# Designing a minibinder against a bacterial DUF2203 protein

The surface covered by the binder on this bacterial DUF2203 domain-containing protein runs from a helical face, with hydrophobic side chains among charged ones, onto neighboring strands and loops. The binder, 93 residues long, meets it with two helices.

Target sequence: MPIEHPAPRIFTLDEALSVFPRVTALTDHAVSAAAVVEAQLVAVKESAERRKELEAEYADVVRGWAQDVMRLGCEVKGLWLVDFDNGEGYYCWRYPEERLEYFHDYASGFTGRTKIA

Starting binder: LSPEERRRLRRRFLRREIPKLGREIVILKRIAEYLMEEIIETKRRLRESSDGEERADLRQLLRDLKYLHAMFKGAIETHKEIRQAFIEELRKL

Modelled complex:
């Protein structure tokens, strides 16, 4: 299935915060679906065909999540990591963080993020 | 919360999350391997195809597989970085 790559949106903090509950809902659903597939992958022992089906299913869960998040104007930077471009850097969130409260400039990446004051 | 209680809660969180990240890395590696196998097979099908519509479909599939493979490879690296940072933090608490 084709993956769409819409142009990223530029967010103010207020706009990012208004979209954020939708991002967490999409991510909660995807994490739950992925966890079910992971449990099945751990349990499968003797069927190469079944293992490949489950691996494909896991990849498809991630594809669907990435596509949904990108359609909101966000960028996917990892699992389960979502960036909101604000024109100077990114408001940065990773599941299971409860709030959108971190920022990093374009050069710093996830590990260089700081709390929004 | 007191500073000691804050540290206790943080230790509990880290002790849970570090092994969880380790288990996730194993699964992500399996998915990345699966995607690489699909990339290789898709390239083989392209070498053997002479039908224009089939070739266009296979090229689109290959682009999607490469995107997903890169995403999972990146996720593995990010998971490793976070896990290592958590291990270092736990040592200091």
């Amino acid at each position: 299935m084709p993956i769409e790559h819409p142009a990223p949106r530029i967010f103010t903090l207020d706009e990012a915060l208004s979209v954020f509950p939708r991002v967490t809902a999409l991510t909660d659903h995807a994490v739950s679906a992925a966890a079910v597939v992971e449990a099945q992958l751990v349990a499968v022992k003797e069927s190469a065909e079944r293992r490949k089906e489950l691996e494909a299913e896991y990849a498809d869960v991630v594809r669907g999540w990435a596509q949904d998040v990108m359609r909101l104007g966000c960028e996917v930077k990892g699992l389960w990591l979502v960036d909101f471009d604000n024109g100077e850097g990114y408001y940065c969130w990773r599941y299971p963080e409860e709030r959108l409260e971190y920022f990093h400039d374009y050069a710093s990446g996830f590990t260089g993020r700081t709390k929004i004051a | 919360l007191s500073p000691e209680e804050r540290r206790r809660l943080r230790r509990r969180f880290l002790r849970r999350e570090i092994p969880k990240l380790g288990r996730e890395i194993v699964i992500l590696k399996r998915i990345a391997e699966y995607l690489m196998e699909e990339i290789i097979e898709t390239k083989r099908r392209l070498r053997e195809s002479s039908d224009g519509e089939e070739r266009a479909d296979l090229r689109q599939l290959l682009r999607d597989l490469k995107y997903l493979h890169a995403m999972f490879k990146g996720a593995i690296e990010t998971h490793k970085e976070i896990r290592q940072a958590f291990i270092e933090e736990l040592r200091k608490l």

All structures and effects here are computed, not measured, with each effect drawn from comparing predicted interfaces. Each step changes the reference, the best design so far, and is judged against it.

## Y to L at position 67, L to M at position 68

With L67 and M68, predicted affinity comes out behind the reference. On helix 2, the original pair both touch the target's I3. Their replacements leave it for M70, the binder shifts, and helix 1 loses some packing. Neither change can be blamed alone.

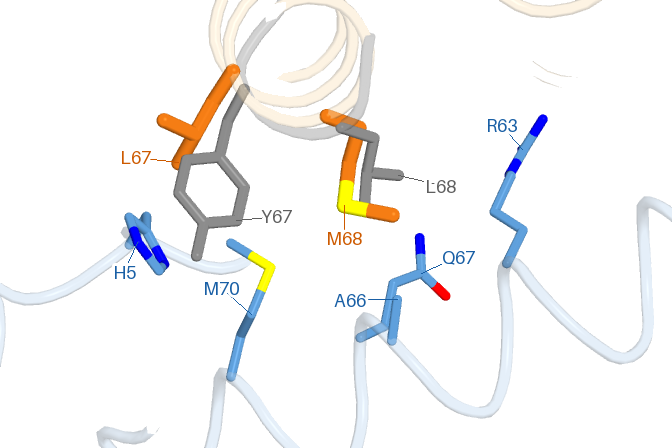
Y to L at position 67 and L to M at position 68 near H5, R63 and M70, with the old binder laid onto the new pose, old side chains gray, new ones orange and target residues blue. Dashes in these pictures mark polar contacts in a single prediction; the text counts only contacts that most of the models share.

## I to L at position 31, Y to L at position 34

These two leucines on helix 1 neither help nor hurt modelled binding. Position 31 trades the target's E55 and Y58 for V62, while position 34 nearly loses touch. The binder shifts and forms salt bridges to the target's E38 and R94, which may offset the lost packing.

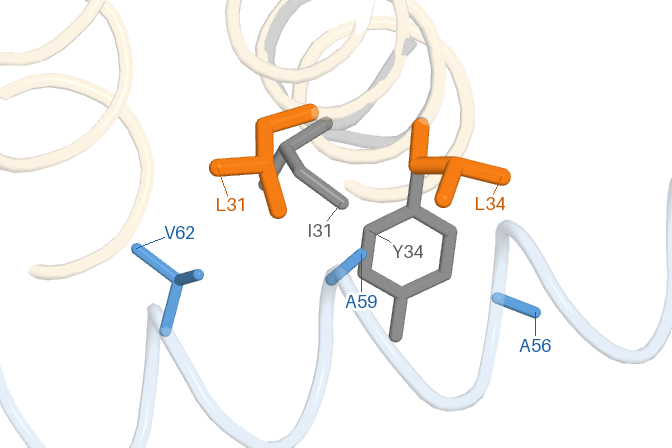
I to L at position 31 and Y to L at position 34 near A56, A59 and V62, with the old binder laid onto the new pose.

## R to K at position 30, I to R at position 82

Predicted affinity is reduced with K30 and R82. The lysine forms a salt bridge with the target's E55. The arginine hydrogen-bonds to the target's L79 backbone, but gives up isoleucine's packing on F110 and sits close to R94. Like-charge repulsion may contribute, though both residues change and the binder moves.

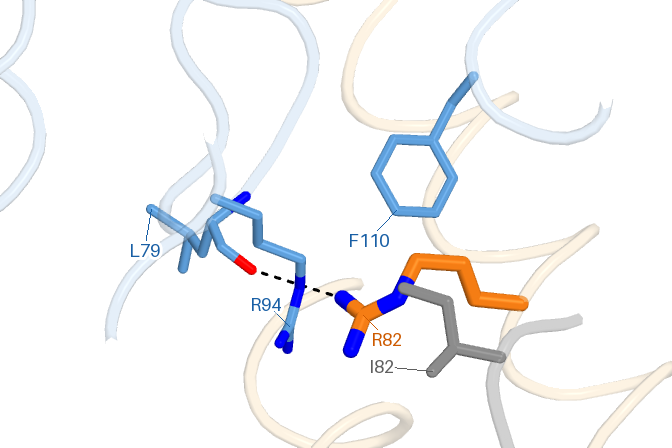
I to R at position 82, with the target's L79, R94 and F110.

## H to N at position 79

For the binder carrying N79, association is predicted to be less favorable. The histidine ring rests on the target's L79, which the smaller asparagine only grazes. Leaving that hydrophobic side chain less covered is a plausible cost.

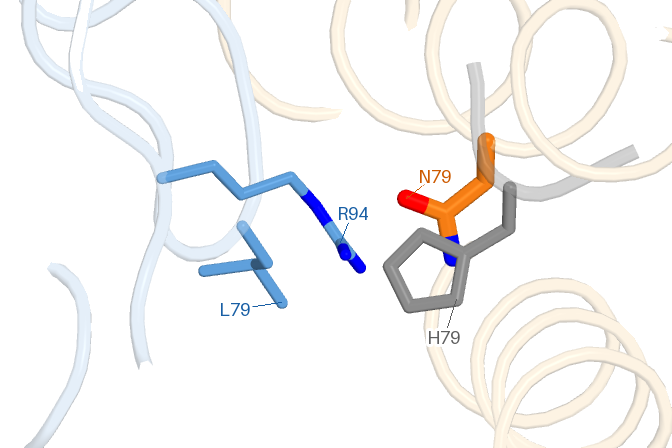
H to N at position 79, with the target's L79 and R94.

## F to A at position 72, I to Y at position 82

With A72 and Y82, binding would probably be compromised. F72 lies against the target's Y58, A59, V62 and L79, and alanine holds none of them. Y82 keeps the packing on R94 and F110 and adds hydrogen bonds to E97 and R113. The vacated hydrophobic patch is the likelier cost, but neither change is tested alone.

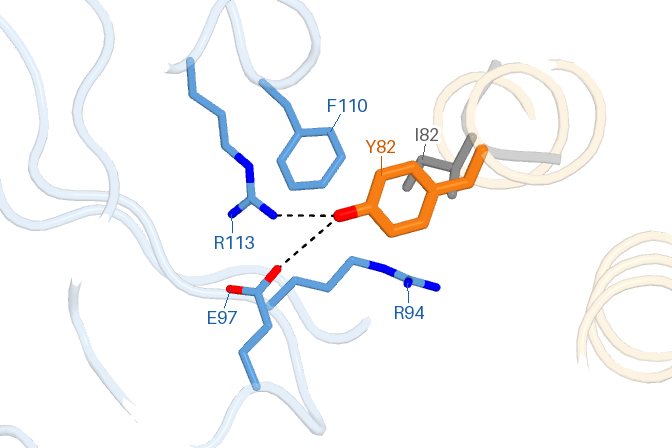
I to Y at position 82, with the target's R94, E97, F110 and R113.

## Y to W at position 34, D to E at position 64

W34 and E64 make the modelled binder much less sticky. Tryptophan exchanges the target's E55 for K52, while the longer glutamate loses aspartate's hydrogen bond to the I3 backbone. The binder's F72 and A75 also leave the target's L79. Even chemically conservative changes can unsettle distant packing.

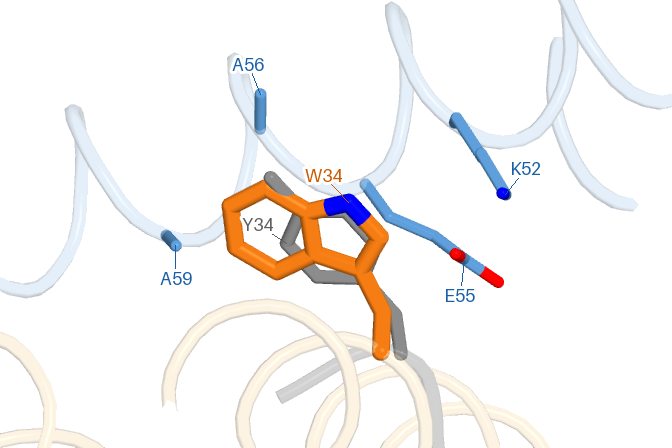
Y to W at position 34, with the target's K52, E55, A56 and A59.

## L to A at position 21

The A21 variant falls behind the reference in predicted affinity. The leucine only brushes the target's R94, and alanine makes no lasting contact. So small a difference does not explain the result.

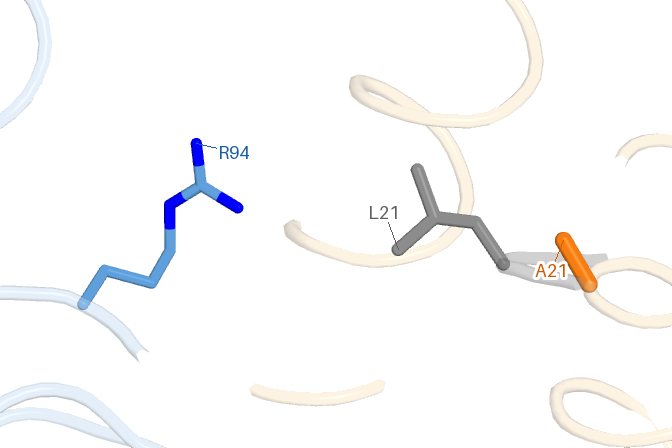
L to A at position 21, with the target's R94.

## Y to S at position 67

Serine here hurts computed binding. The tyrosine packs against I3 and H5 in the target's N-terminal loop, which serine does not reach. The binder's Q60 and D64 also lose contacts there, suggesting that the ring helps hold this loop.

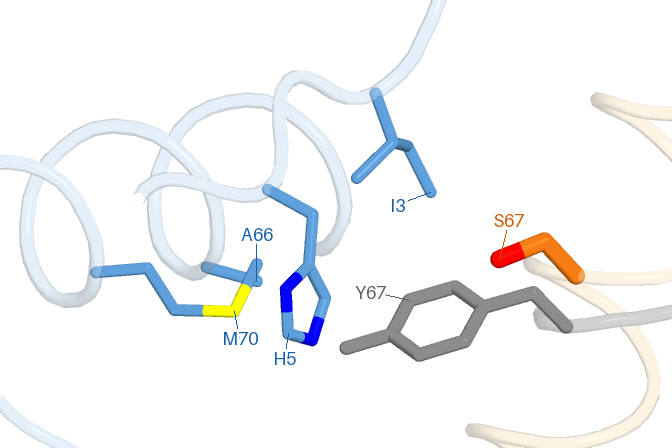
Y to S at position 67, with the target's I3, H5, A66 and M70.

## E to V at position 81

Predicted affinity improves with V81. The glutamate hardly reaches the target's T111, whereas valine packs against it. A compact nonpolar side chain probably suits threonine's methyl group better than a carboxylate does. This variant becomes the reference.

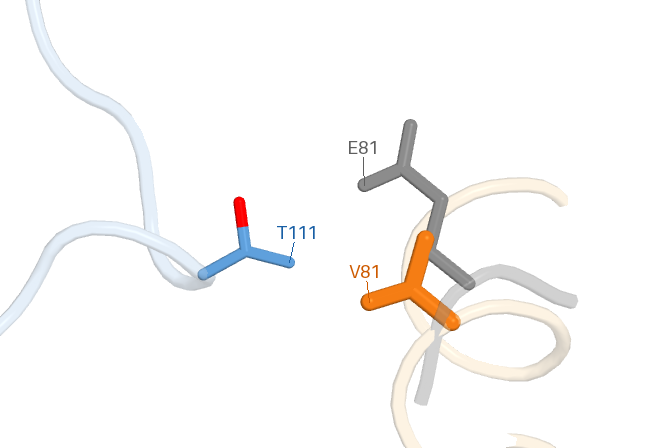
E to V at position 81, with the target's T111.

## I to Y at position 31, M to V at position 71

With Y31 and V71, modelled association is strongly disfavored. Position 31 leaves the target's A59 for L41, and position 71 leaves V62 and A66 for G78 and L79. The binder's F72 also loses A59. Enlarging one side chain while shortening the other may spoil the fit on the helical face.

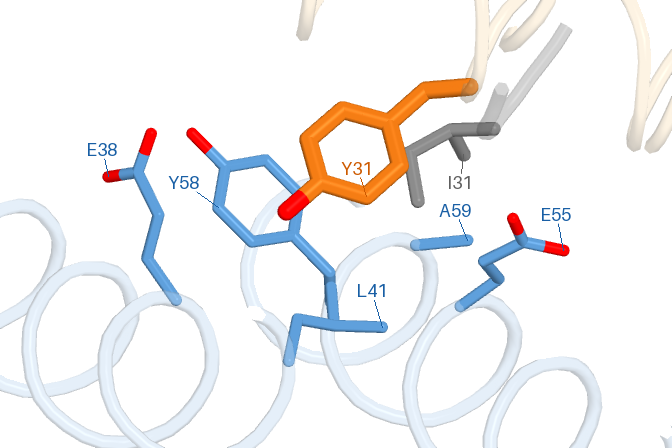
I to Y at position 31, with the target's L41, E55, Y58 and A59.

## L to R at position 68

With R68, binding would probably be severely weakened. The leucine packs on the target's I3 and R63, but arginine keeps only R63, placing positive charge beside positive charge. The binder shifts and loses other contacts with the N-terminal loop, plausibly because of that repulsion.

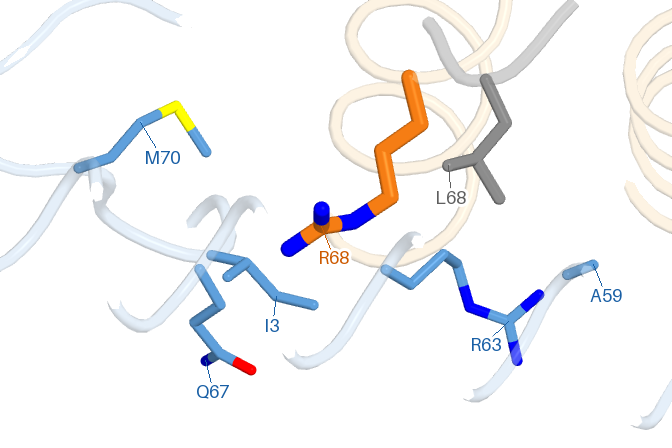
L to R at position 68, with the target's I3, A59 and R63.

## L to D at position 68

D68 makes the binder stickier in the prediction. Aspartate also gives up the target's I3, but forms a salt bridge with R63. The binder's E17 pairs with R94 and its T78 hydrogen-bonds to the K77 backbone, while D64 loses its backbone hydrogen bond. The contrast with arginine suggests that charge matters here. D68 joins V81 in the reference.

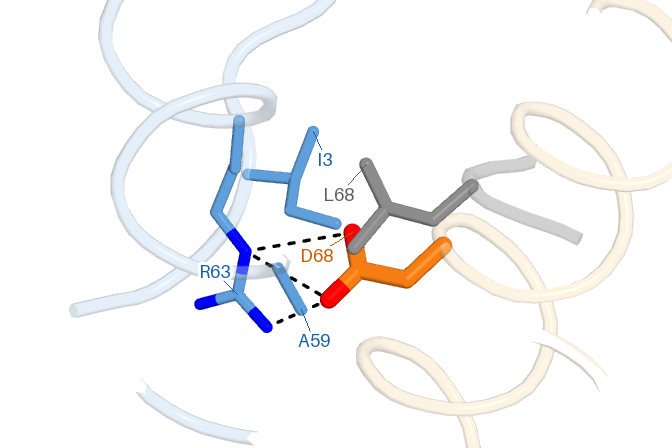
L to D at position 68, with the target's I3, A59 and R63.

## I to V at position 31, A to M at position 75

The variant with V31 and M75 comes out ahead in predicted affinity. Valine keeps isoleucine's partners, the target's E55, Y58 and A59. Where alanine touches only L79, methionine also reaches V62 and G78, perhaps filling spare room with its flexible, nonpolar chain. Both changes are carried forward.

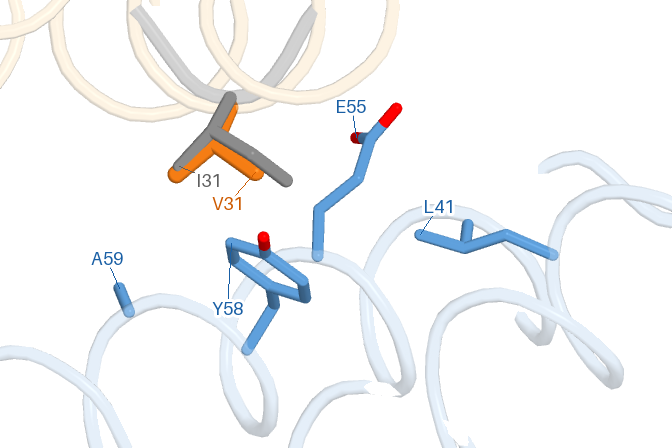
I to V at position 31, with the target's L41, E55, Y58 and A59.

## R to F at position 23

Phenylalanine here leaves computed binding about level. The arginine skims the target's E38, while the ring packs on E38 and V42. Added contact brings no evident gain, so R23 stays.

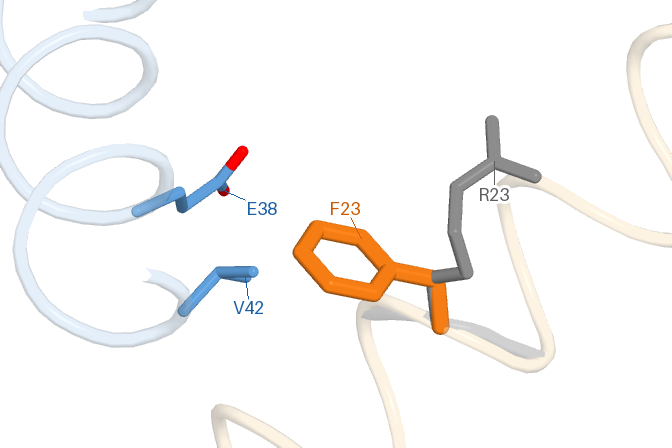
R to F at position 23, with the target's E38 and V42.

## E to Q at position 37

Predicted affinity is essentially unchanged with Q37. The glutamate makes only glancing contact with the target's K52, so removing its charge probably sacrifices little. The reference keeps E37.

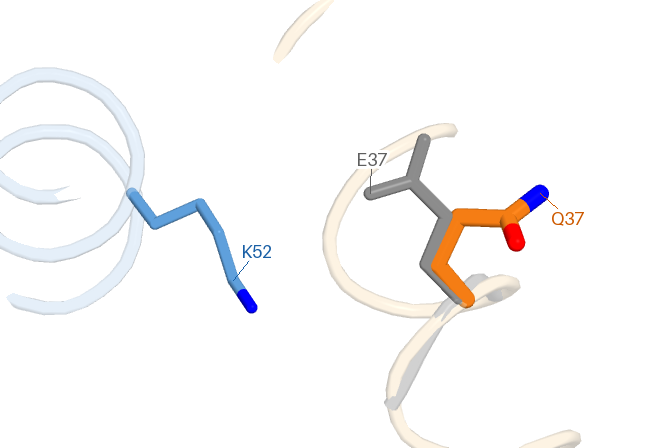
E to Q at position 37, with the target's K52.

## V to I at position 31

With isoleucine restored, modelled association is on par with the reference. Both side chains pack on the target's E55, Y58 and A59. This points to M75 as the main source of the earlier joint gain. V31 remains.

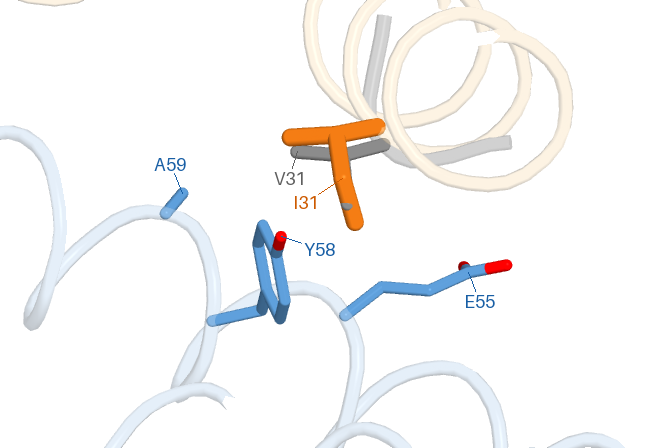
V to I at position 31, with the target's E55, Y58 and A59.

## L to E at position 35

With E35, binding would probably suffer. The leucine lightly touches the target's A59, whereas glutamate forms a salt bridge with R63. That arginine is already paired with the binder's D68 in the reference, so another acid may add too little to repay packing lost on the target's L41, Y58 and R94.

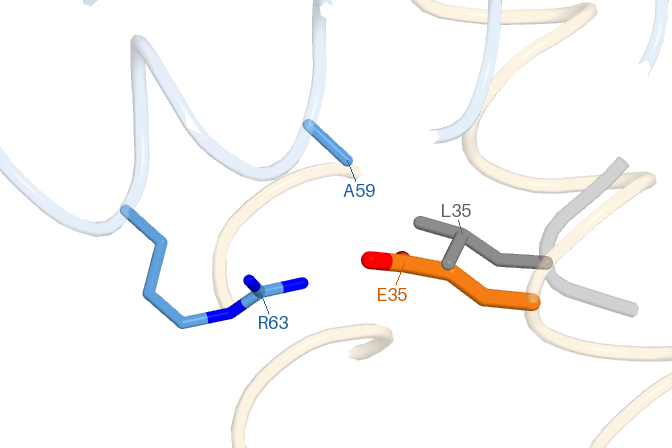
L to E at position 35, with the target's A59 and R63.

## L to Y at position 21

Y21 renders the modelled binder less sticky. Unlike leucine, tyrosine packs on and hydrogen-bonds to the target's R94. However, the binder's E17 loses its packing on R94, and F86 leaves F110. Since alanine also fares worse, leucine's size may suit the surrounding structure.

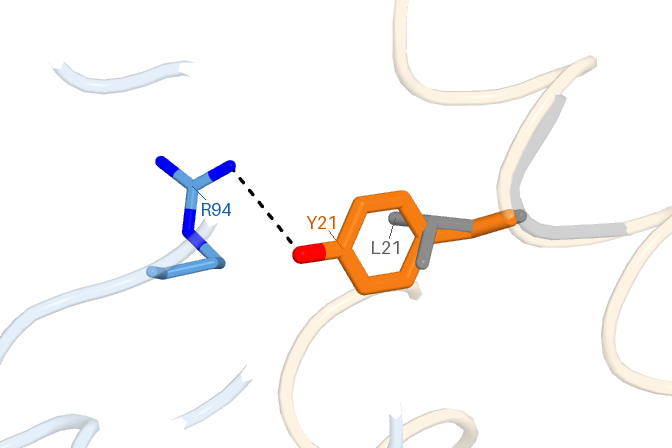
L to Y at position 21, with the target's R94.

## The resulting design

The best design carries four changes: I to V at position 31, L to D at position 68, A to M at position 75 and E to V at position 81. Its interface is confidently modelled, and its predicted binding is far better than that of the starting binder.

Final binder: LSPEERRRLRRRFLRREIPKLGREIVILKRVAEYLMEEIIETKRRLRESSDGEERADLRQLLRDLKYDHAMFKGMIETHKVIRQAFIEELRKL

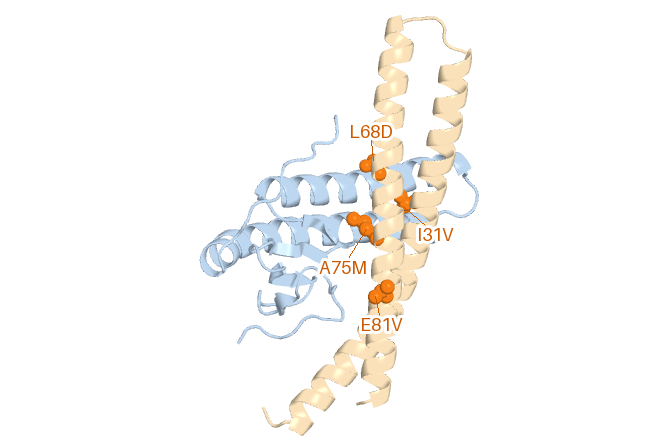
The whole final complex, with the target pale blue, the binder pale orange and side chains that differ from the start shown as orange spheres.

## What this target wants from a binder

The predictions favor hydrophobic cover over the target's Y58, A59, V62 and L79. The binder supplies it with valine or isoleucine at position 31, F72 and the long side chain of M75, helped by the ring of H79. Toward the edges, the favored design keeps Y67 on the target's N-terminal loop, I82 and F86 on F110, and leucine at position 21, with valine preferred to glutamate at position 81.

The predictions also favor well-placed acids, with the binder's D68 against R63 and its E17 against R94. They disfavor arginine at position 68, a further acid at position 35, and trimming positions 67 or 79 to small polar residues. Paired changes suggest caution about arginine at position 82, tyrosine at position 31 and alanine at position 72. Throughout, a new salt bridge or hydrogen bond is no guarantee of better predicted binding, especially when packing is lost elsewhere.